The surface this binder covers is a largely hydrophobic patch of helices, with charged side chains around its rim. It belongs to a Rhizobium transcriptional regulator containing an XRE-family HTH domain, and the sequence here may be only part of that protein.

Target sequence: MKREIKQPSSIDVRIGEQVRRARMMLGWSQSKLARTIGVSFQQIQKYETGATRLTASRVLSLAEILNVSISFLLQPVRQSDSHVRPDQDPQSGELITAFMTIDDPHVRMKVVELLEAVAVNYIPSTQVDS

The starting design is a three-helix minibinder of 75 residues: PSSLEIHLALFQYQLAVAAEKIKDFSEEDKREFYKLIKKQIIDMAKAGSKGVDEALEISKKELLDFLNAANKRLQ

The predicted pose of the binder on its target:
């Protein structure tokens, strides 16, 4: 079941690399980033190595603090085989259409949290932990 | 970029992660997953700012129960 849970996916590792690159472009240490965003130094190391998956709110904070676009940090997601593309998947397009009807930004972020909670908390039984 | 564009990018990111986690589900269970998510998005939109926190907790439970049941069907 859950043996080696720190097996980073290539997506998580590559997103972490984008965080590291943005930090280094500012000339910041990992300690400075940790203090600025309000997490431990060890948490920054986990983000940059892909050892822990970034929450949506953390991606927003990092982009703002590191002065980069969300697209810069999430670039590896668009290049993944698991990337959802609305023009190639009608069911994903329906979800995006429904999401686009929400005018309230607070409600939009709660919908993002719904998927985040499932994506983080659901462990497929077929996943190999070794 | 507008707040909508930012939130859409985050939504697409989380959806891609979820799609990867369910990649081995039957085609029927994949369809049911997307159908359930769509219903939950609509429910949360209807709940508005005042009701969305409760709707989120209800929706999380429904979704995890569905995912666990779908996963058992693979075995």
């Amino acid at each position: 079941m859950k043996r080696e849970i720190k097996q980073p996916s290539s997506i998580d590792v590559r997103i972490g690399e984008q965080v590291r690159r943005a930090r280094m472009m500012l000339g910041w240490s990992q300690s400075k980033l940790a203090r600025t965003i309000g997490v431990s130094f060890q948490q920054i190391q986990k983000y940059e190595t892909g050892a822990t998956r970034l929450t949506a709110s953390r991606v927003l904070s990092l982009a703002e603090i590191l002065n980069v676009s969300i697209s810069f940090l999430l670039q590896p997601v668009r290049q993944s085989d698991s990337h959802v593309r609305p023009d190639q998947d009608p069911q994903s397009g329906e979800l995006i259409t429904a999401f686009m009807t929400i005018d309230d930004p607070h409600v939009r972020m709660k919908v993002v949290e719904l998927l985040e909670a499932v994506a983080v908390n659901y462990i497929p039984s077929t996943q190999v932990d070794s | 970029p507008s707040s909508l564009e930012i939130h859409l990018a985050l939504f697409q990111y989380q959806l891609a992660v979820a799609a990867e986690k369910i990649k081995d589900f039957s085609e029927e269970d994949k369809r049911e997953f997307y159908k359930l998510i769509k219903k939950q998005i609509i429910d949360m939109a209807k709940a508005g700012s005042k009701g969305v926190d409760e709707a989120l907790e209800i929706s999380k439970k429904e979704l995890l129960d569905f995912l666990n049941a779908a996963n058992k069907r693979l075995q």

Binder helix 1 lies between target residues such as L60, I70 and L74 on one side and F99, R108 and L115 on the other. Helices 2 and 3 cover much of the target stretch from Q91 to S125. All structures and binding effects described here are computed predictions, with no laboratory measurement behind them. Each variant is made from the baseline, the best design so far, and its mutations carry forward only if it outranks that baseline.

## Variant 1: L10V

Binder L10, in helix 1, sits among target A56, V59, L60, M109 and V112. Calculations indicate that L10V is neutral toward complex formation. Valine keeps only the contact with target A56, so filling this pocket completely seems unnecessary in the starting design.

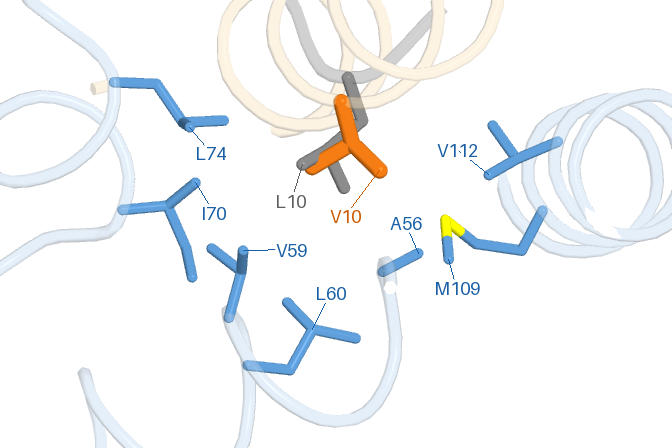
L10V near target A56, V59, L60, M109 and V112, with the old side chain gray, the new one orange and target residues blue. Here and below, any dashes link polar atoms that lie close in one sampled model; a bond that most other predictions lack is treated as absent in the text.

## Variant 2: R31K and L67I

Binder R31, in helix 2, rests against target Q91 and hydrogen-bonds to it through its own backbone, while L67 in helix 3 touches target V118 and Y122. Predicted affinity holds at the baseline level. K31 keeps the hydrogen bond, which needs no particular side chain, and I67 keeps the same hydrophobic partners, probably explaining the tolerance.

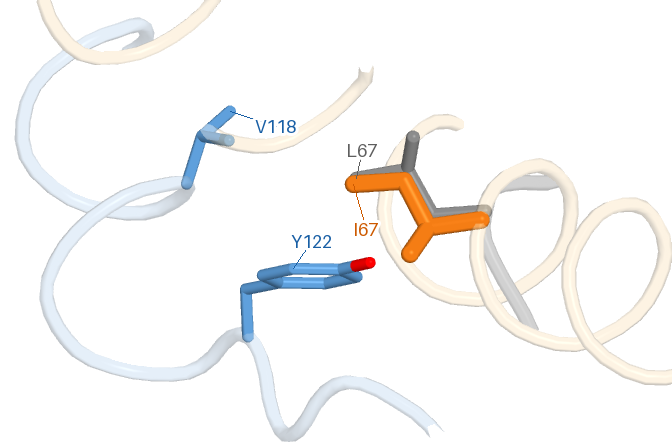
L67I beside target V118 and Y122.

## Variant 3: S3E and I41L

Binder S3, near the start of helix 1, hydrogen-bonds to target R108, and I41 in helix 2 contacts target L95, A98 and V111. For this pair, the modelled binding verdict is neutral. E3 lies against target P105 without forming a salt bridge to R108, and L41 touches target F99 and V111. The exchanged contacts appear to be of similar worth.

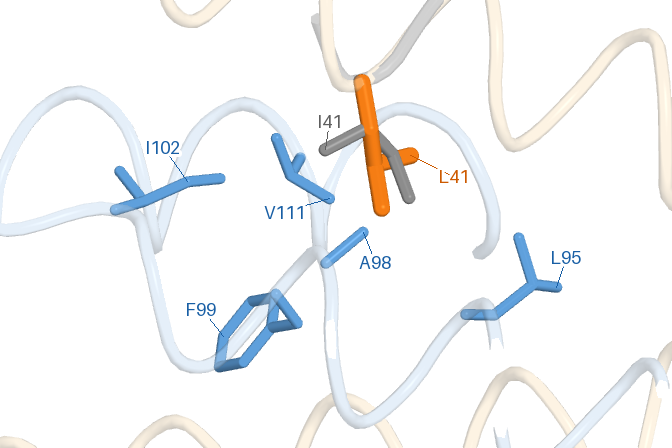
I41L among target L95, A98, F99 and V111.

## Variant 4: L8A and L67W

Binder L8, in helix 1, covers target I96, F99 and M100, and L67 meets target V118 and Y122. Calculations suggest that the mutations together neither help nor hinder complex formation. A8 retains only target F99, and W67 only V118. Both sites may tolerate a range of sizes, though opposing effects could be cancelling.

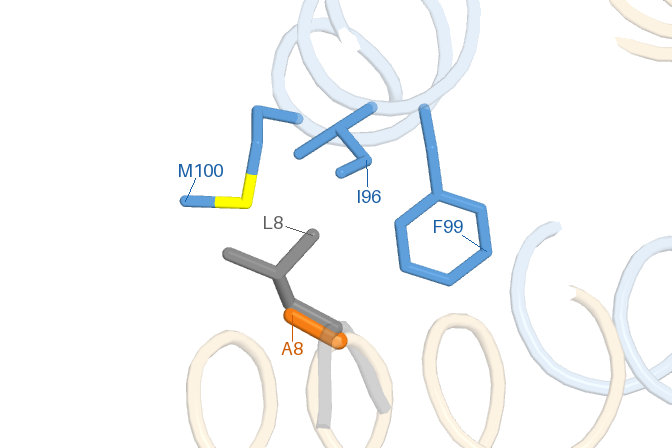
L8A facing target I96, F99 and M100.

## Variant 5: L63M

Binder L63, in helix 3, lies against target L114 and V118. With methionine there, predicted affinity is essentially unchanged. M63 touches only target V118, while elsewhere binder E20 gains a hydrogen bond to target S9 and binder K21 loses one to the backbone of target Y122. Small gains and losses may balance.

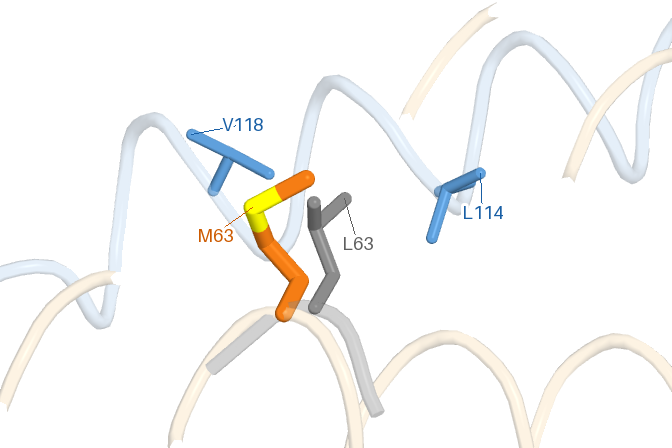
L63M beside target L114 and V118.

## Variant 6: S49T and N71T

Binder S49, in a loop, hydrogen-bonds to target D104. Binder N71, late in helix 3, hydrogen-bonds to target Y122 and S125 and touches P124. The computed verdict on binding is neutral. The threonines preserve the bonds to target D104 and Y122, as a small polar side chain can, and the lost contacts with P124 and S125 seem dispensable.

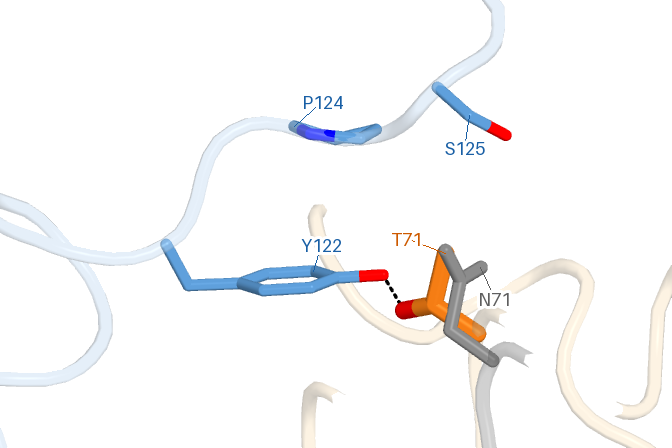
N71T near target Y122, P124 and S125.

## Variant 7: K38L and L63M

Binder K38, in helix 2, forms a salt bridge with target E94 and leans on L95, while binder L63 contacts target L114 and V118. Complex formation is calculated to be about as favorable as before. L38 keeps target L95 but gives up the salt bridge, and M63 again reaches only V118. That charge pair apparently contributes little, perhaps because water competes for it.

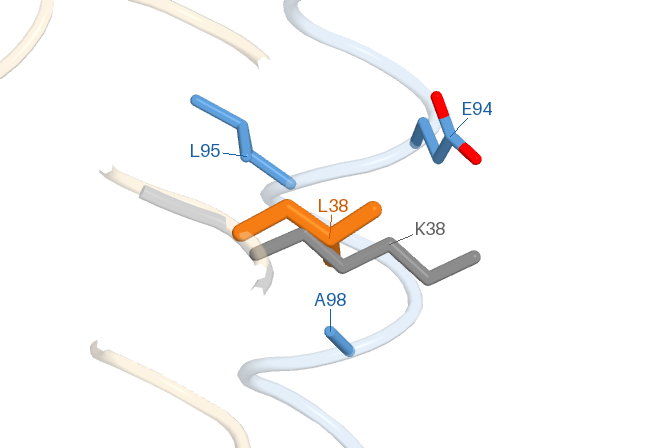
K38L beside target E94, L95 and A98.

## Variant 8: A16I and S49D

Binder A16, in helix 1, only grazes target V77, S82 and V84, and S49 bonds to target D104. This variant retains the baseline's predicted affinity. I16 makes firmer contact with target V77 and V84, but D49 puts a negative charge near target D104. Better packing may offset repulsion, or neither may matter much.

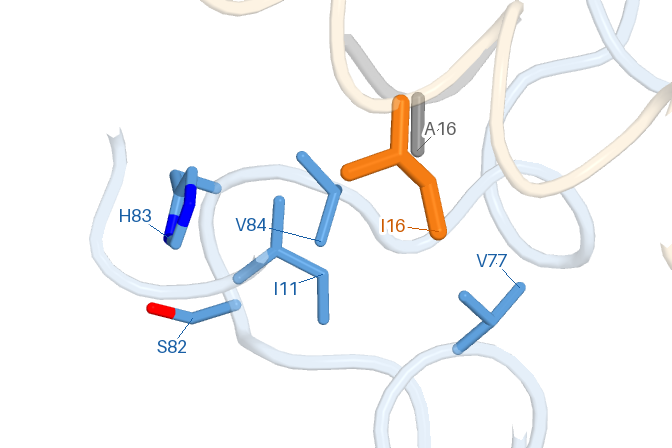
A16I near target V77, S82 and V84.

## Variant 9: Q40A and L56K

Binder Q40, in helix 2, touches target L114, and L56 in helix 3 touches target E113 and L114. Calculations indicate that the pair favors complex formation, and it becomes the new baseline.

A40 largely withdraws from target L114. K56 keeps the leucine's contacts and adds a salt bridge with target E113. Lysine plausibly suits this boundary because its hydrocarbon stem can cover a leucine while its tip meets an acid, although neither mutation is tested alone.

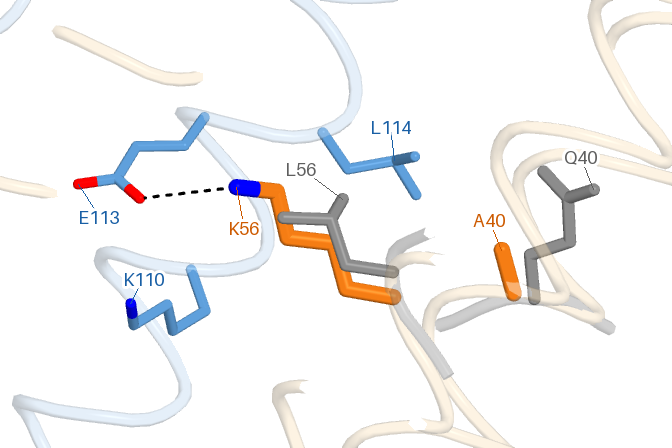
L56K and Q40A around target K110, E113 and L114.

## Variant 10: L10Y

Binder L10 still occupies the pocket of target A56, V59, L60, M109 and V112. For tyrosine here, the predicted binding verdict is neutral. Y10 keeps all those partners except V59, suggesting that the pocket accepts a ring without rewarding the extra bulk.

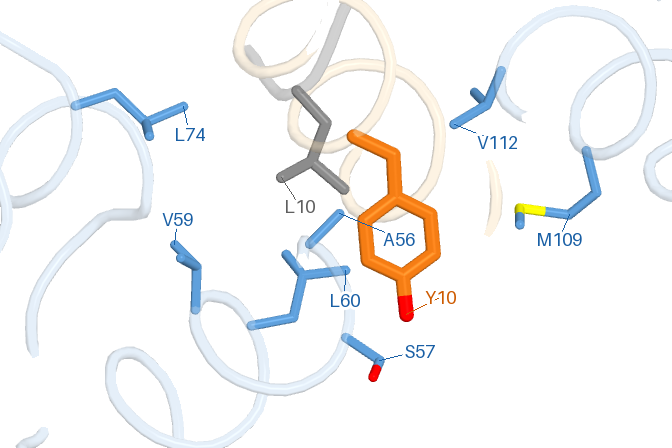
L10Y among target A56, V59, L60, M109 and V112.

## Variant 11: L63M

This mutation returns on a baseline carrying A40 and K56, where binder L63 still contacts target L114 and V118. This time it is calculated to favor complex formation, and M63 is carried forward.

Methionine touches the same target residues as leucine, so the contacts do not explain the gain. It does keep target L114, which it loses in variants 5 and 7. The changes at binder positions 40 and 56 may let its flexible chain settle differently.

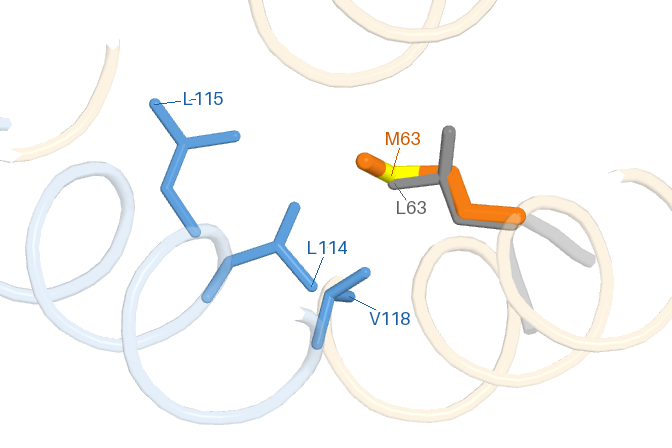
L63M with target L114, L115 and V118.

## Variant 12: N71G

Binder N71 rests on target Y122 and hydrogen-bonds both to it and to the backbone of S125. Predicted affinity is retained with glycine. G71 makes only a backbone hydrogen bond to target S125, which, like variant 6, suggests that the asparagine adds little.

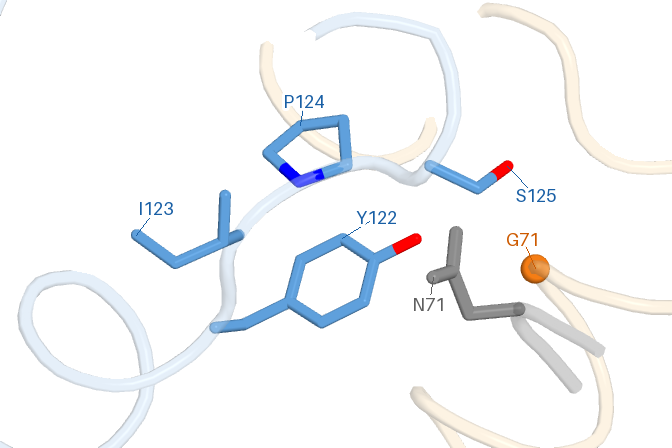
N71G alongside target Y122, P124 and S125.

## Variant 13: L10V and M44F

Binder L10 fills its pocket around target A56 and V112, and M44 in helix 2 contacts target K110 and V111. The modelled binding verdict is unfavorable, so the baseline stands.

V10 touches only target V112. F44 adds target L114, while binder V52 loses target V107. Since L10V alone is neutral in variant 1, the rigid ring may be disturbing nearby packing, but the baseline has changed and either mutation could contribute.

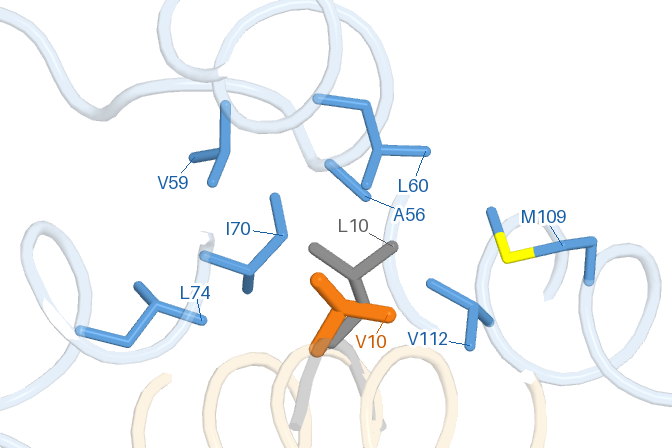
L10V with target A56, V59, L60, M109 and V112.

## Variant 14: F11S

Binder F11, in helix 1, nests among target L95, I96, F99, V111 and L115. Calculations indicate that serine strongly disfavors complex formation. S11 scarcely reaches the pocket walls, and new hydrogen bonds from binder Y13 and Q14 to target D12 and R53 do not compensate. The likely cause is a hydrophobic cavity left unfilled by a small polar side chain.

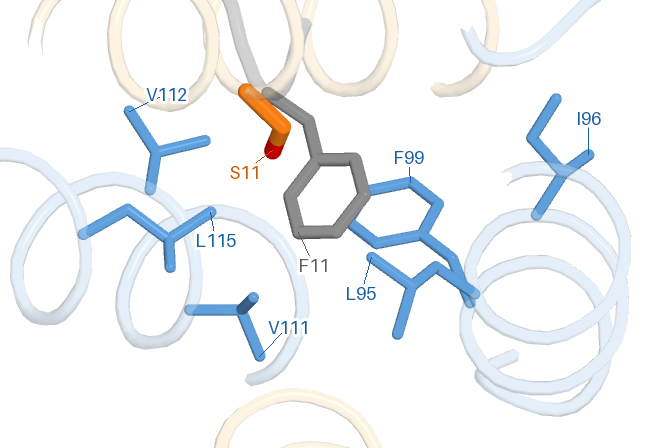
F11S among target L95, I96, F99, V111 and L115.

## Variant 15: L4Y and A9L

In binder helix 1, L4 lies against target R108, and A9 just brushes target I70 and L74. Predicted affinity falls below the baseline's.

Y4 adds packing against target M100 and hydrogen bonds to D103 and the backbones of M100 and I102, while binder L9 meets target I70 and S71. These gains do not explain the decline. Crowding or the cost of burying polar groups is possible, and neither mutation can be singled out.

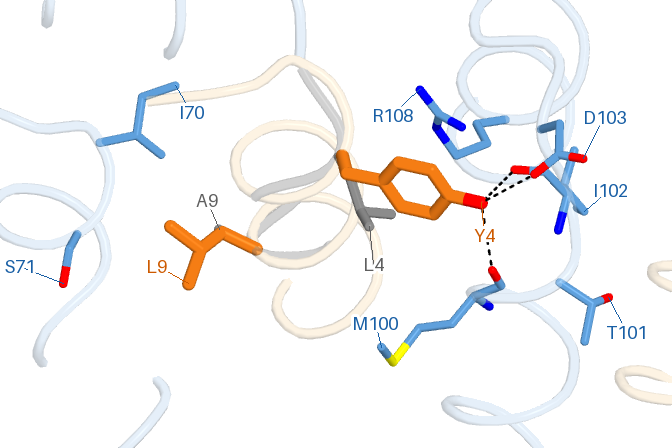
L4Y and A9L near target I70, S71, M100, D103 and R108.

## Variant 16: Q12R and A18Y

In binder helix 1, Q12 touches target I96, and A18 has no consistent target partner. The predicted binding verdict is favorable, and both mutations join the baseline.

R12 simply keeps target I96. Y18 lies against target L115, V118 and A119 and hydrogen-bonds to the backbones of L115 and A119. A ring that covers nonpolar surface while anchoring its hydroxyl is a plausible source of the gain, but its effect is not separated from the arginine's.

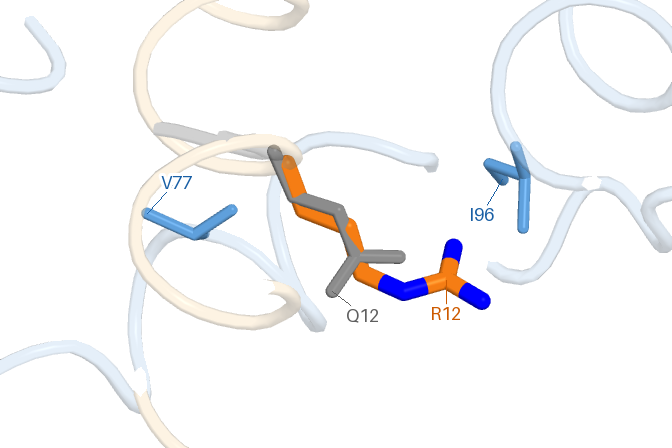
Q12R near target V77 and I96.

## Variant 17: S3P and Y13F

Binder S3 hydrogen-bonds to target R108. Binder Y13, also in helix 1, contacts target I15, L74 and V77 and bonds to the backbone of L54. The pair is calculated to disfavor complex formation heavily.

P3 hardly reaches target R108, and F13 keeps its packing but lacks the hydroxyl for the backbone bond. Variant 3 loses the serine's bond without evident cost, which points toward the missing tyrosine hydroxyl or a backbone effect of proline.

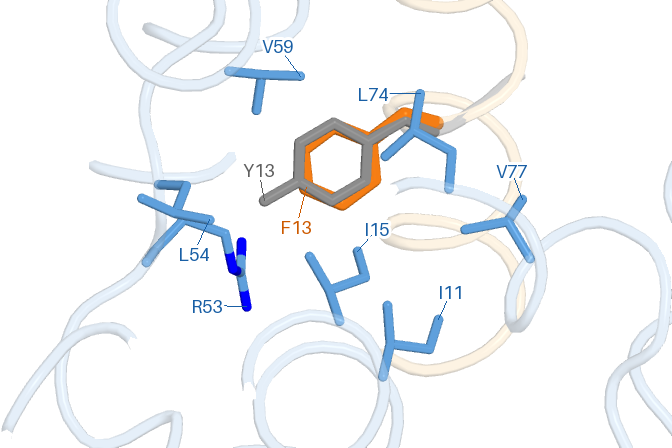
Y13F among target I15, L54, L74 and V77.

## Variant 18: A45L and K56G

Binder A45, in helix 2, touches target I102. Binder K56 forms a salt bridge with target E113, covers L114 and sits near the like charge of K110. Predicted affinity drops sharply. The variant cannot be placed reliably on the target, so its contacts are unknown. Glycine could destabilize helix 3 as well as removing the salt bridge, and leucine could be too large for its site.

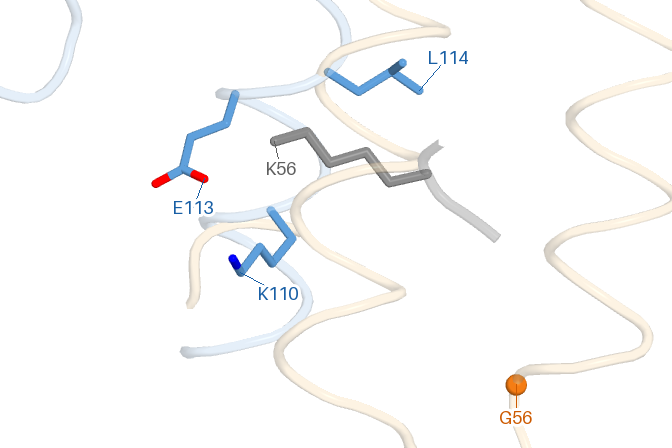
K56G near target K110, E113 and L114, with the variant superimposed on the earlier design's pose.

## Variant 19: Q14V

Binder Q14, in helix 1, lies along target L115 and E116. For valine here, the computed binding verdict is strongly unfavorable. V14 keeps only target L115 and the binder shifts, with H7 losing its hydrogen bond to target R108, L10 losing target V112 and F11 losing target V111.

A short, branched side chain may seat this helix poorly. Hydrogen bonding to target E116 is an unlikely explanation, because the baseline already lacks that bond.

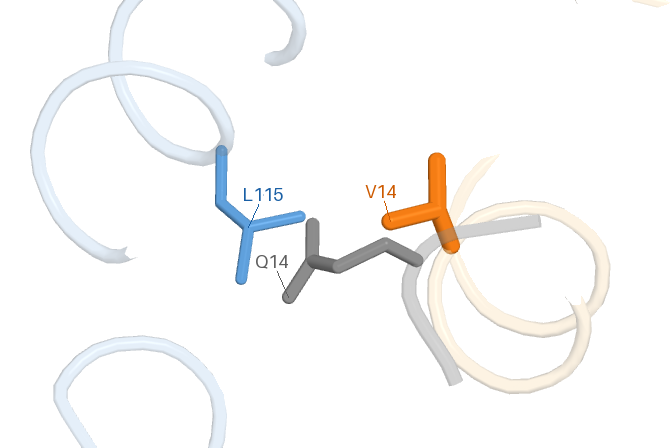
Q14V beside target L115, with the previous binder superimposed on the new pose.

## The design and its target

The best design is variant 16, carrying Q12R, A18Y, Q40A, L56K and L63M. It is predicted to bind far better than the starting design, and its interface is modelled with confidence.

Final sequence: PSSLEIHLALFRYQLAVYAEKIKDFSEEDKREFYKLIKKAIIDMAKAGSKGVDEAKEISKKEMLDFLNAANKRLQ

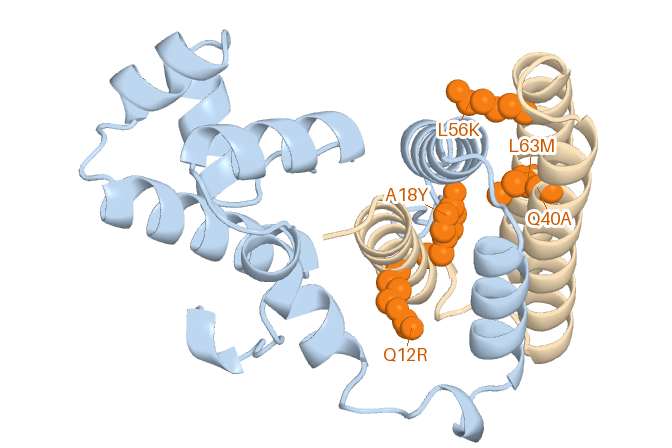
The whole final complex, with the target pale blue, the binder pale orange and side chains that differ from the start as orange spheres.

The predictions favor a binder anchored through helix 1. The clearest preferences are a large hydrophobic side chain at position 11, where phenylalanine fills the pocket around target F99 and L115, and glutamine over valine at position 14. Binder Y13 and Y18 both combine ring packing with hydrogen bonds to the target backbone and look worth keeping, though the evidence for each comes from paired mutations.

Around target E113, L114 and V118, the predictions favor a small residue at binder position 40 together with lysine at 56 and, once those are present, a flexible methionine at 63. Binder positions 31, 38, 49, 67 and 71 appear tolerant of the substitutions tried, and position 10 accepts valine or tyrosine as a lone change.

The predictions argue against a small polar residue at binder position 11 or valine at 14, and against the combinations L10V with M44F, L4Y with A9L, S3P with Y13F, and A45L with K56G. Extra bulk and extra contacts are not reliably rewarded, and the favored designs add their interactions while keeping F11, Y13 and Q14 seated on the target.